Variants of a minibinder against YhbY

The target was the ribosome assembly RNA-binding protein YhbY from Bacillota.

Target sequence: MLTGKQRSYLKSLANTMDPIFQVGKYGITDNFIKQVDDALEKRELLKIKVLNNSLLDAKEVASELAEKVNAEFVQSIGNKFVLYRESKKNKKIILP

Starting minibinder sequence: MKTYTFIKEGLKVIIRKEGDRYFFEVEDSKGYANEYAADEDQIDYFSDEMQEIMREGIEKFKQQ

Predicted starting complex, target first:
């Protein structure tokens, strides 16, 4: 579980990131979950965008995805959200 | 807008480029699709299987 200081630090790192995952009208598919899970193991911090035409609620998508990939929710801004999960084999981010 | 479409291992892949980033719509055999975006430096973030799809797609997109 993230402390307030740790969450603030992760937000600062995420501010400059581009989303590499986009959720459309089909929502969170099994393949999408697999790709996010693998990316978290490699990079620990990811930004995801919920496409405007999906008609999905970004906060609901974020909650569902975080649960399915066992990740911590960092922030939500508009149609984008950020997830964090410490890598088992490839730790890159040192939390304060 | 220029696109490239191909099928690999039962997945339908549609590629487009916007600026320096490629966008990949990947549709499974059940018709469910998601979209992924990467410049060439970001491909390593994805699974090995997705990396193969992305690299093949980018190569073919550039050749058309």
């Amino acid at each position: 579980m993230l402390t307030g200081k740790q969450r603030s630090y992760l937000k600062s790192l995420a501010n400059t990131m581009d989303p590499i995952f986009q959720v459309g009208k089909y929502g969170i598919t099994d393949n999408f979950i697999k790709q996010v899970d693998d990316a978290l193991e490699k990079r620990e911090l990811l930004k995801i965008k919920v496409l405007n035409n999906s008609l999905l609620d970004a906060k609901e998508v974020a909650s569902e995805l975080a649960e399915k990939v066992n990740a911590e929710f960092v922030q939500s801004i508009g149609n984008k959200f950020v997830l964090y999960r410490e890598s088992k084999k490839n730790k890159k981010i040192i939390l304060p | 807008m220029k696109t490239y479409t191909f099928i690999k291992e039962g997945l339908k892949v549609i590629i487009r480029k916007e600026g320096d980033r490629y966008f990949f719509e990947v549709e499974d055999s059940k018709g469910y699709a998601n979209e992924y975006a990467a410049d060439e430096d970001q491909i390593d973030y994805f699974s090995d299987e997705m990396q193969e799809i992305m690299r093949e797609g980018i190569e073919k997109f550039k050749q058309q």

However plausible they look, all structures and binding outcomes here were computed, not measured.

The first mutant was Val26Ile + Tyr32Arg. Binder Val26, in strand 3, had no steady target contact, while Tyr32, in strand 4, lay against target Tyr26. The pair ranked better than the start and became the current lead. Arg32 still rested on target Tyr26, Ile26 stayed out of the interface, and binder Tyr36 lost its hydrogen bond to target Asn31. Arginine may suit the aromatic ring, or isoleucine may firm up the sheet, but neither replacement was tested alone.

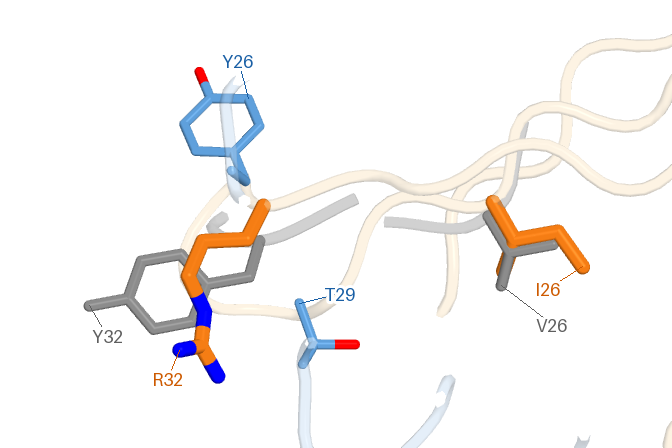
Tyr32Arg + Val26Ile with target Tyr26 and Thr29, showing old side chains in gray, new ones in orange and target residues in blue. Throughout, dashed lines are the polar contacts of just the one model drawn; the text counts only contacts that most of the models share.

Arg21Lys changed a strand 3 residue that touched target Asp18 and hydrogen-bonded to the backbone of target Pro19. This mutant ranked worse than the current lead. Lysine formed a salt bridge with Asp18 but gave up the backbone bond, which was probably worth more in this setting.

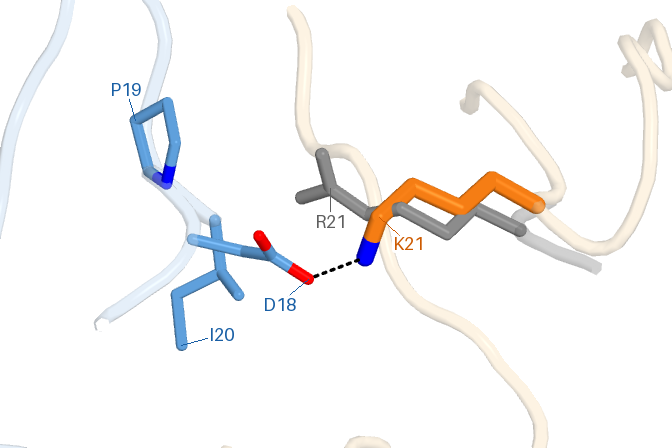
Arg21Lys beside target Asp18, Pro19 and Ile20.

Tyr36Phe + Ala37Pro altered neighbours in strand 4. Tyr36 sat against target Phe21, Phe32 and Gln35, and Ala37 shared a backbone hydrogen bond with target Ile20. Together they ranked worse. Phe36 kept the same partners, while Pro37 touched target Ile20, Phe21 and Gln22 without the backbone bond. Proline lacks an amide hydrogen and likely disturbed strand pairing, though Phe36 may have contributed.

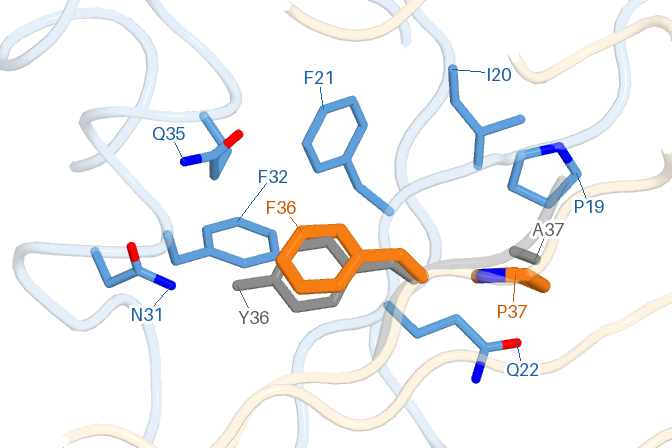
Tyr36Phe + Ala37Pro among target Ile20, Phe21, Gln22, Phe32 and Gln35.

In Phe23Gln + Gln42Glu, both original residues were peripheral: Phe23 in strand 3 grazed target Gln22, and Gln42 in helix 1 grazed target Asp18 and Ile20. The ranking was worse. Gln23 hydrogen-bonded to target Gln22, and Glu42 met target Ile20 with its negative charge near Asp18. Charge repulsion or loss of the aromatic ring could have been responsible.

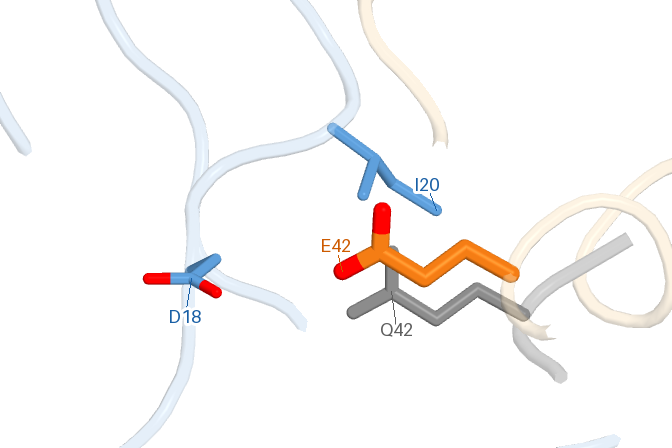
Gln42Glu near target Asp18 and Ile20.

Next came Asn34Tyr + Met50Leu. Asn34, in strand 4, hydrogen-bonded to the target's Gly27 backbone and Thr29 and touched its Phe32, while Met50, in helix 2, leaned on target Gln35. The mutant ranked far worse and could not be placed reliably on the target. A bulky ring may not fit where asparagine made its polar contacts, but the effect of Met50Leu was not separated out.

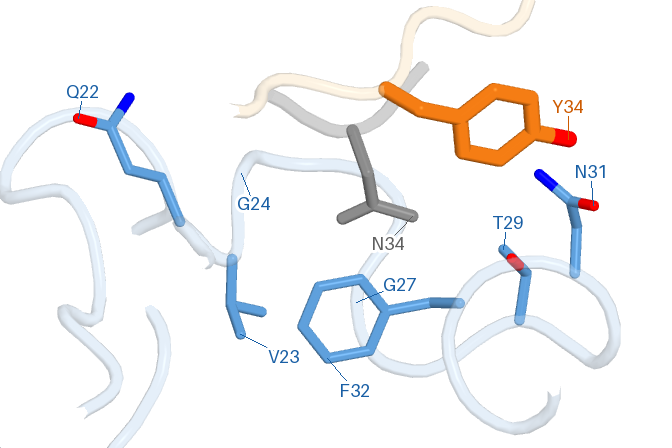
Asn34Tyr with target Gly27, Thr29, Phe32 and nearby residues.

Gln42Trp put a large aromatic group where glutamine had lightly brushed target Asp18 and Ile20. It ranked worse than the current lead. Tryptophan found no steady target contact, suggesting that its bulk was of little use at this partly charged edge.

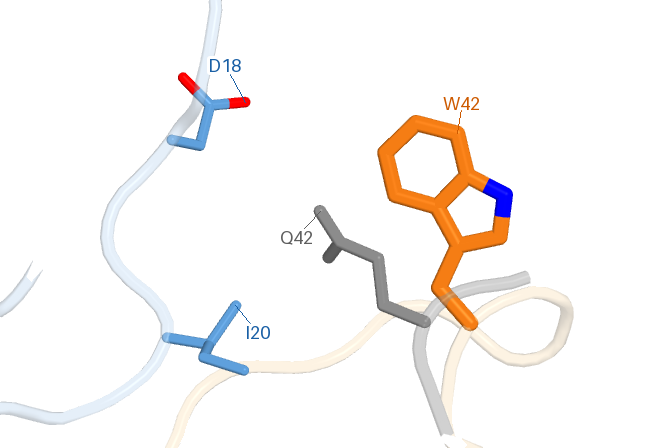
Gln42Trp with target Asp18 and Ile20.

Ala37Ile enlarged the residue whose backbone paired with target Ile20. The ranking was essentially unchanged, and alanine was retained. Isoleucine preserved the backbone bond and added contacts with target Ile20 and Gln22. There appeared to be room for a larger nonpolar group, but little reward for it.

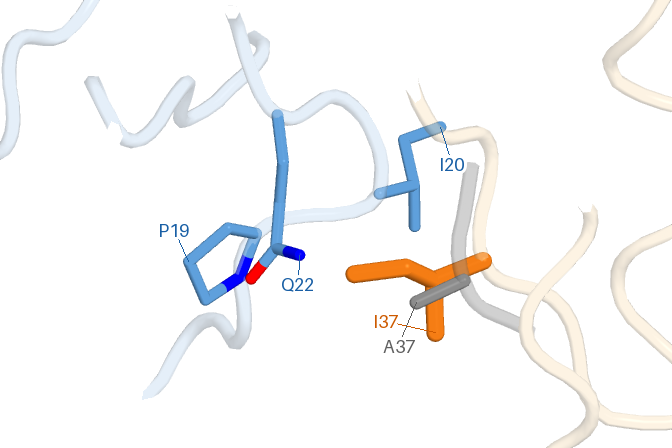
Ala37Ile alongside target Pro19, Ile20 and Gln22.

Gln42Phe replaced the same helix 1 glutamine at the fringe of target Asp18 and Ile20, and ranked worse. The ring made no lasting target contact. Elsewhere, binder Arg21 lost its contact with target Asp18, and binder Tyr36 regained its bond to target Asn31. As with tryptophan, an aromatic group seemed a poorer match here than a flexible, neutral amide.

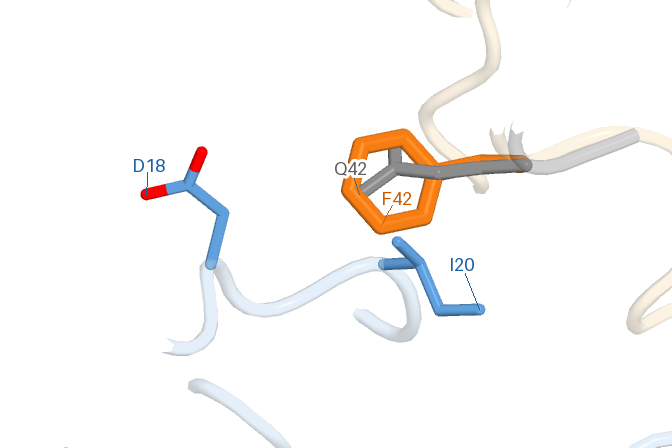
Gln42Phe with target Asp18 and Ile20.

Tyr36Ser removed the ring that lay against target Phe21, Phe32 and Gln35. The result was a worse ranking. Serine hydrogen-bonded to target Gln35 but no longer reached the phenylalanines. Binder Ser47 and Met50 also lost interactions with Gln35, and the backbone of binder Phe46 lost its bond to target Lys42. The ring probably both covered a hydrophobic patch and supported neighbouring contacts.

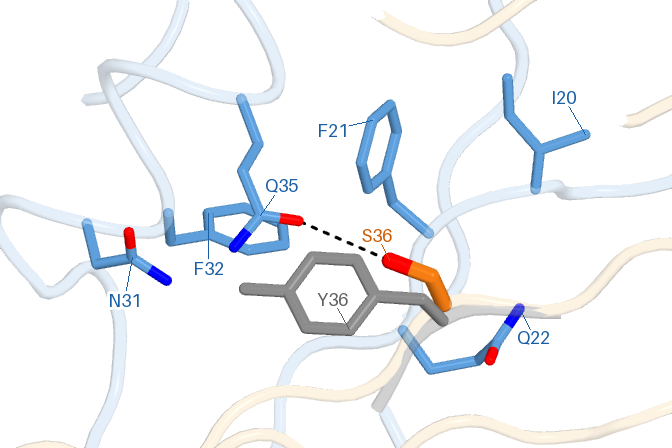
Tyr36Ser facing target Phe21, Phe32 and Gln35.

Val13Phe changed a strand 2 residue with no steady target contact. It ranked better and was carried forward in the current lead. Phe13 also stayed off the target, but binder Gln42 now hydrogen-bonded to target Asp18 and touched Ile20, and binder Tyr45 reached target Leu46. Binder Arg21 lost its hold on target Asp18 and Pro19, and binder Phe46 its backbone bond to target Lys42. The larger side chain may have repacked the binder and shifted how helix 1 met the target.

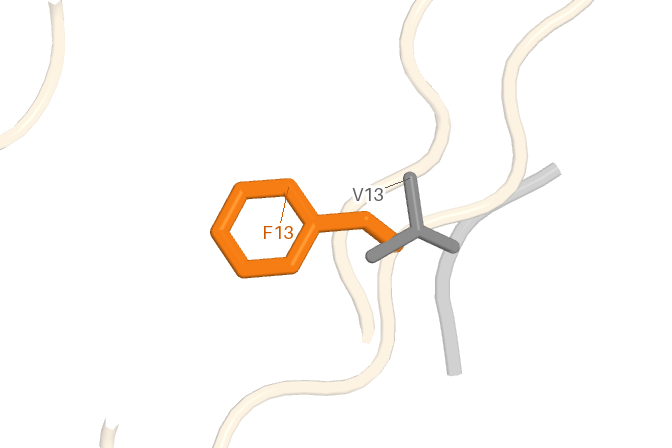
Val13Phe, with no target residue close enough to be drawn.

Phe46Leu altered a loop residue resting on target Ile20 and Phe21. This single replacement ranked far worse, and no dependable binding geometry emerged. Leucine is also hydrophobic, so the size or flat shape of the ring was probably what this patch required.

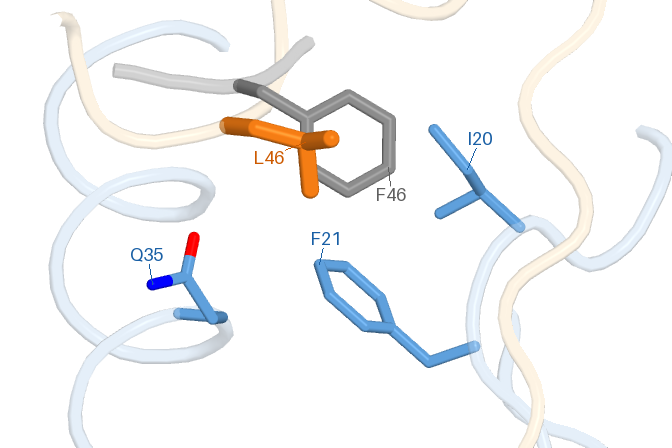
Phe46Leu near target Ile20, Phe21 and Gln35.

Met54Leu, at a helix 2 position without steady target contact, ranked about level with the current lead and was not kept. Leucine likewise made no steady contact. Binder Tyr45 picked up target Phe21, and binder Met50 took over from Tyr36 in touching target Gln35. These shifts may have cancelled out.

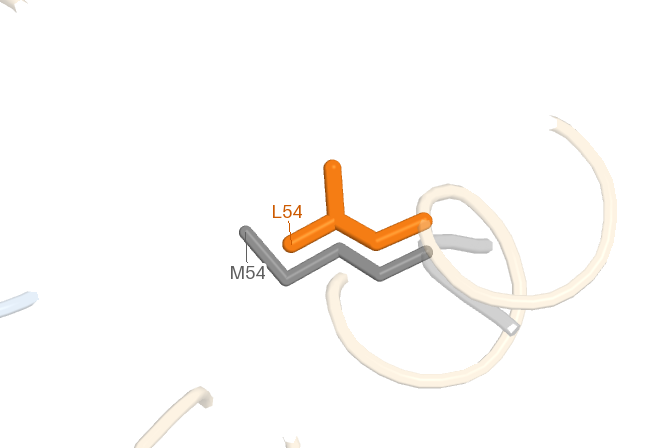
Met54Leu, with no target residue near enough to show.

Ala33Ile enlarged a strand 4 residue that only skimmed target Tyr26. It ranked worse. Isoleucine made glancing contact with target Gly24 and Lys25. Binder Arg21 recovered its contacts with target Asp18 and Pro19, and binder Arg32 touched target Thr29, but binder Gln42 lost its bond to Asp18. The branched side chain may have nudged the binder into a less favorable position.

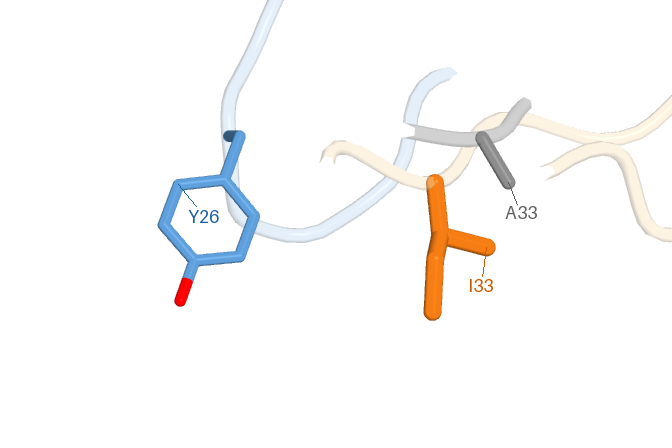
Ala33Ile next to target Tyr26.

Arg21Met + Ser47Thr changed an arginine now only loosely near target Asp18, Pro19 and Gln22, and a loop serine touching target Asp38. The combination ranked far worse, leaving the binder's placement uncertain. Losing the positive charge or crowding the loop might have mattered, but there were no reliable contacts to distinguish these explanations.

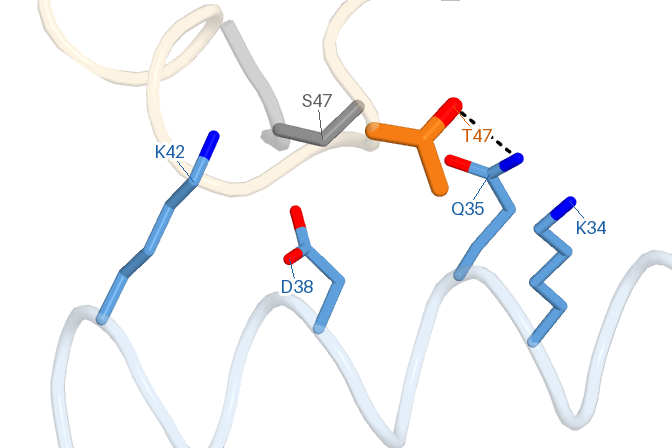
Ser47Thr with target Lys34, Gln35, Asp38 and Lys42.

Phe13Val + Glu35Arg restored valine at a position off the interface and reversed the charge of a strand 4 residue whose backbone paired with target Gln22. The mutant ranked far worse. Arg35 kept that pairing and touched target Leu51. However, binder Asn34 lost its bond to target Gly27, Gln42 its bond to target Asp18, and Tyr45 its contact with target Leu46. The latter two had arrived with Phe13, so the reversion likely explained part of the drop, while the share due to Arg35 remained unknown.

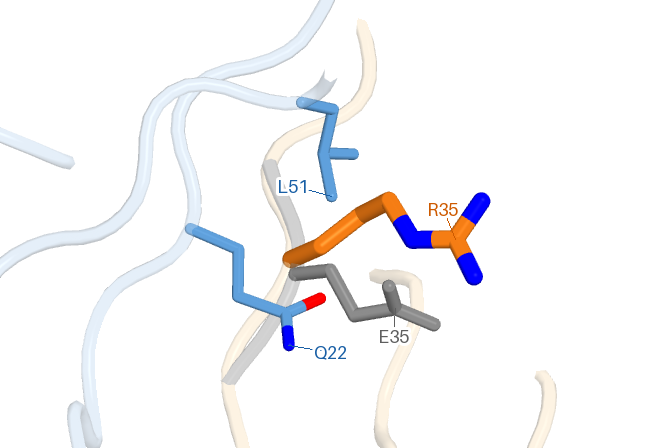
Glu35Arg with target Gln22 and Leu51.

Arg21Lys was tried again, now with Phe13 present and the arginine barely reaching target Asp18, Pro19 and Gln22. It ranked better and became the current lead. Lysine once more formed a salt bridge with target Asp18. Earlier, that bridge had cost a hydrogen bond to the Pro19 backbone. Here the bond was already gone, which probably made the same replacement a net gain.

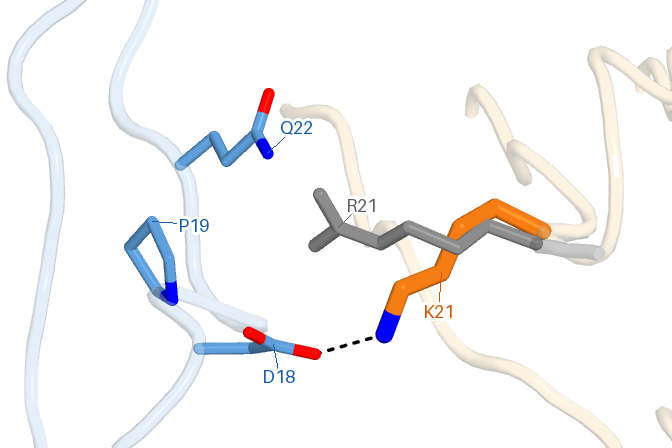
Arg21Lys beside target Asp18, Pro19 and Gln22.

Ala37Ser added a hydroxyl to the residue paired with the backbone of target Ile20. It ranked far worse. Serine kept the pairing and added hydrogen bonds to target Gln22 and the Pro19 backbone, while binder Tyr36 and Ser47 regained bonds to the target. Binder Gln42, however, lost its bond to target Asp18, and Tyr45 lost target Leu46. Burying a polar group may have been costly, though the contacts did not explain so large a drop.

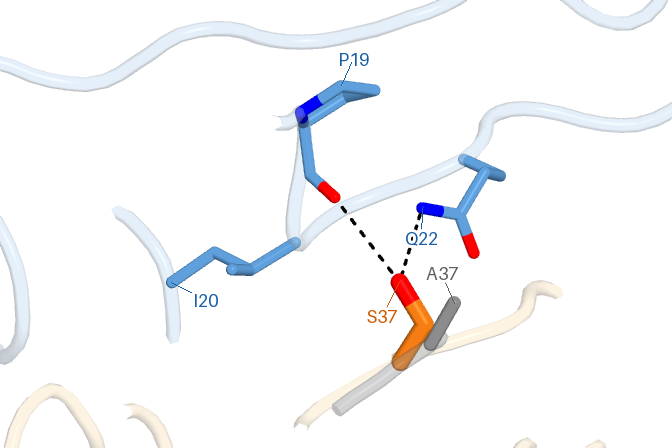
Ala37Ser alongside target Pro19, Ile20 and Gln22.

The best design overall carried Val13Phe + Arg21Lys + Val26Ile + Tyr32Arg. It ranked far better than the start, and its interface was predicted with confidence.

Final sequence: MKTYTFIKEGLKFIIRKEGDKYFFEIEDSKGRANEYAADEDQIDYFSDEMQEIMREGIEKFKQQ

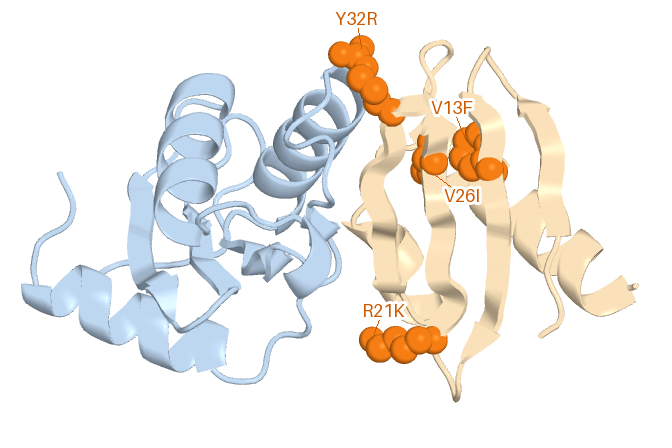
The final complex, with the target in pale blue, the binder in pale orange and side chains that differ from the start as orange spheres.

The predictions favored a binder strand paired with target Gln22 and Ile20 through the backbones of positions 35 and 37, with nonpolar alanine or isoleucine at 37. They favored aromatic rings at binder positions 36 and 46 over the target's Ile20, Phe21 and Phe32 patch, with binder Tyr45 extending the contact to target Arg43 and Leu46. Around this core, the preferred binder had Asn34 bonded to target Gly27 and Thr29, Arg32 on target Tyr26, and Asp48 paired with target Lys42. Near target Asp18, it used neutral Gln42 and positive Lys21, the lysine being favored only once Phe13 was present away from the interface.

The predictions disfavored shrinking the binder side chains at 36 or 46, aromatic groups at 42, isoleucine at 33 and serine at 37. Proline at 37, tyrosine at 34, arginine at 35, glutamate at 42, methionine at 21 and threonine at 47 also looked risky, although each was tested only alongside another replacement.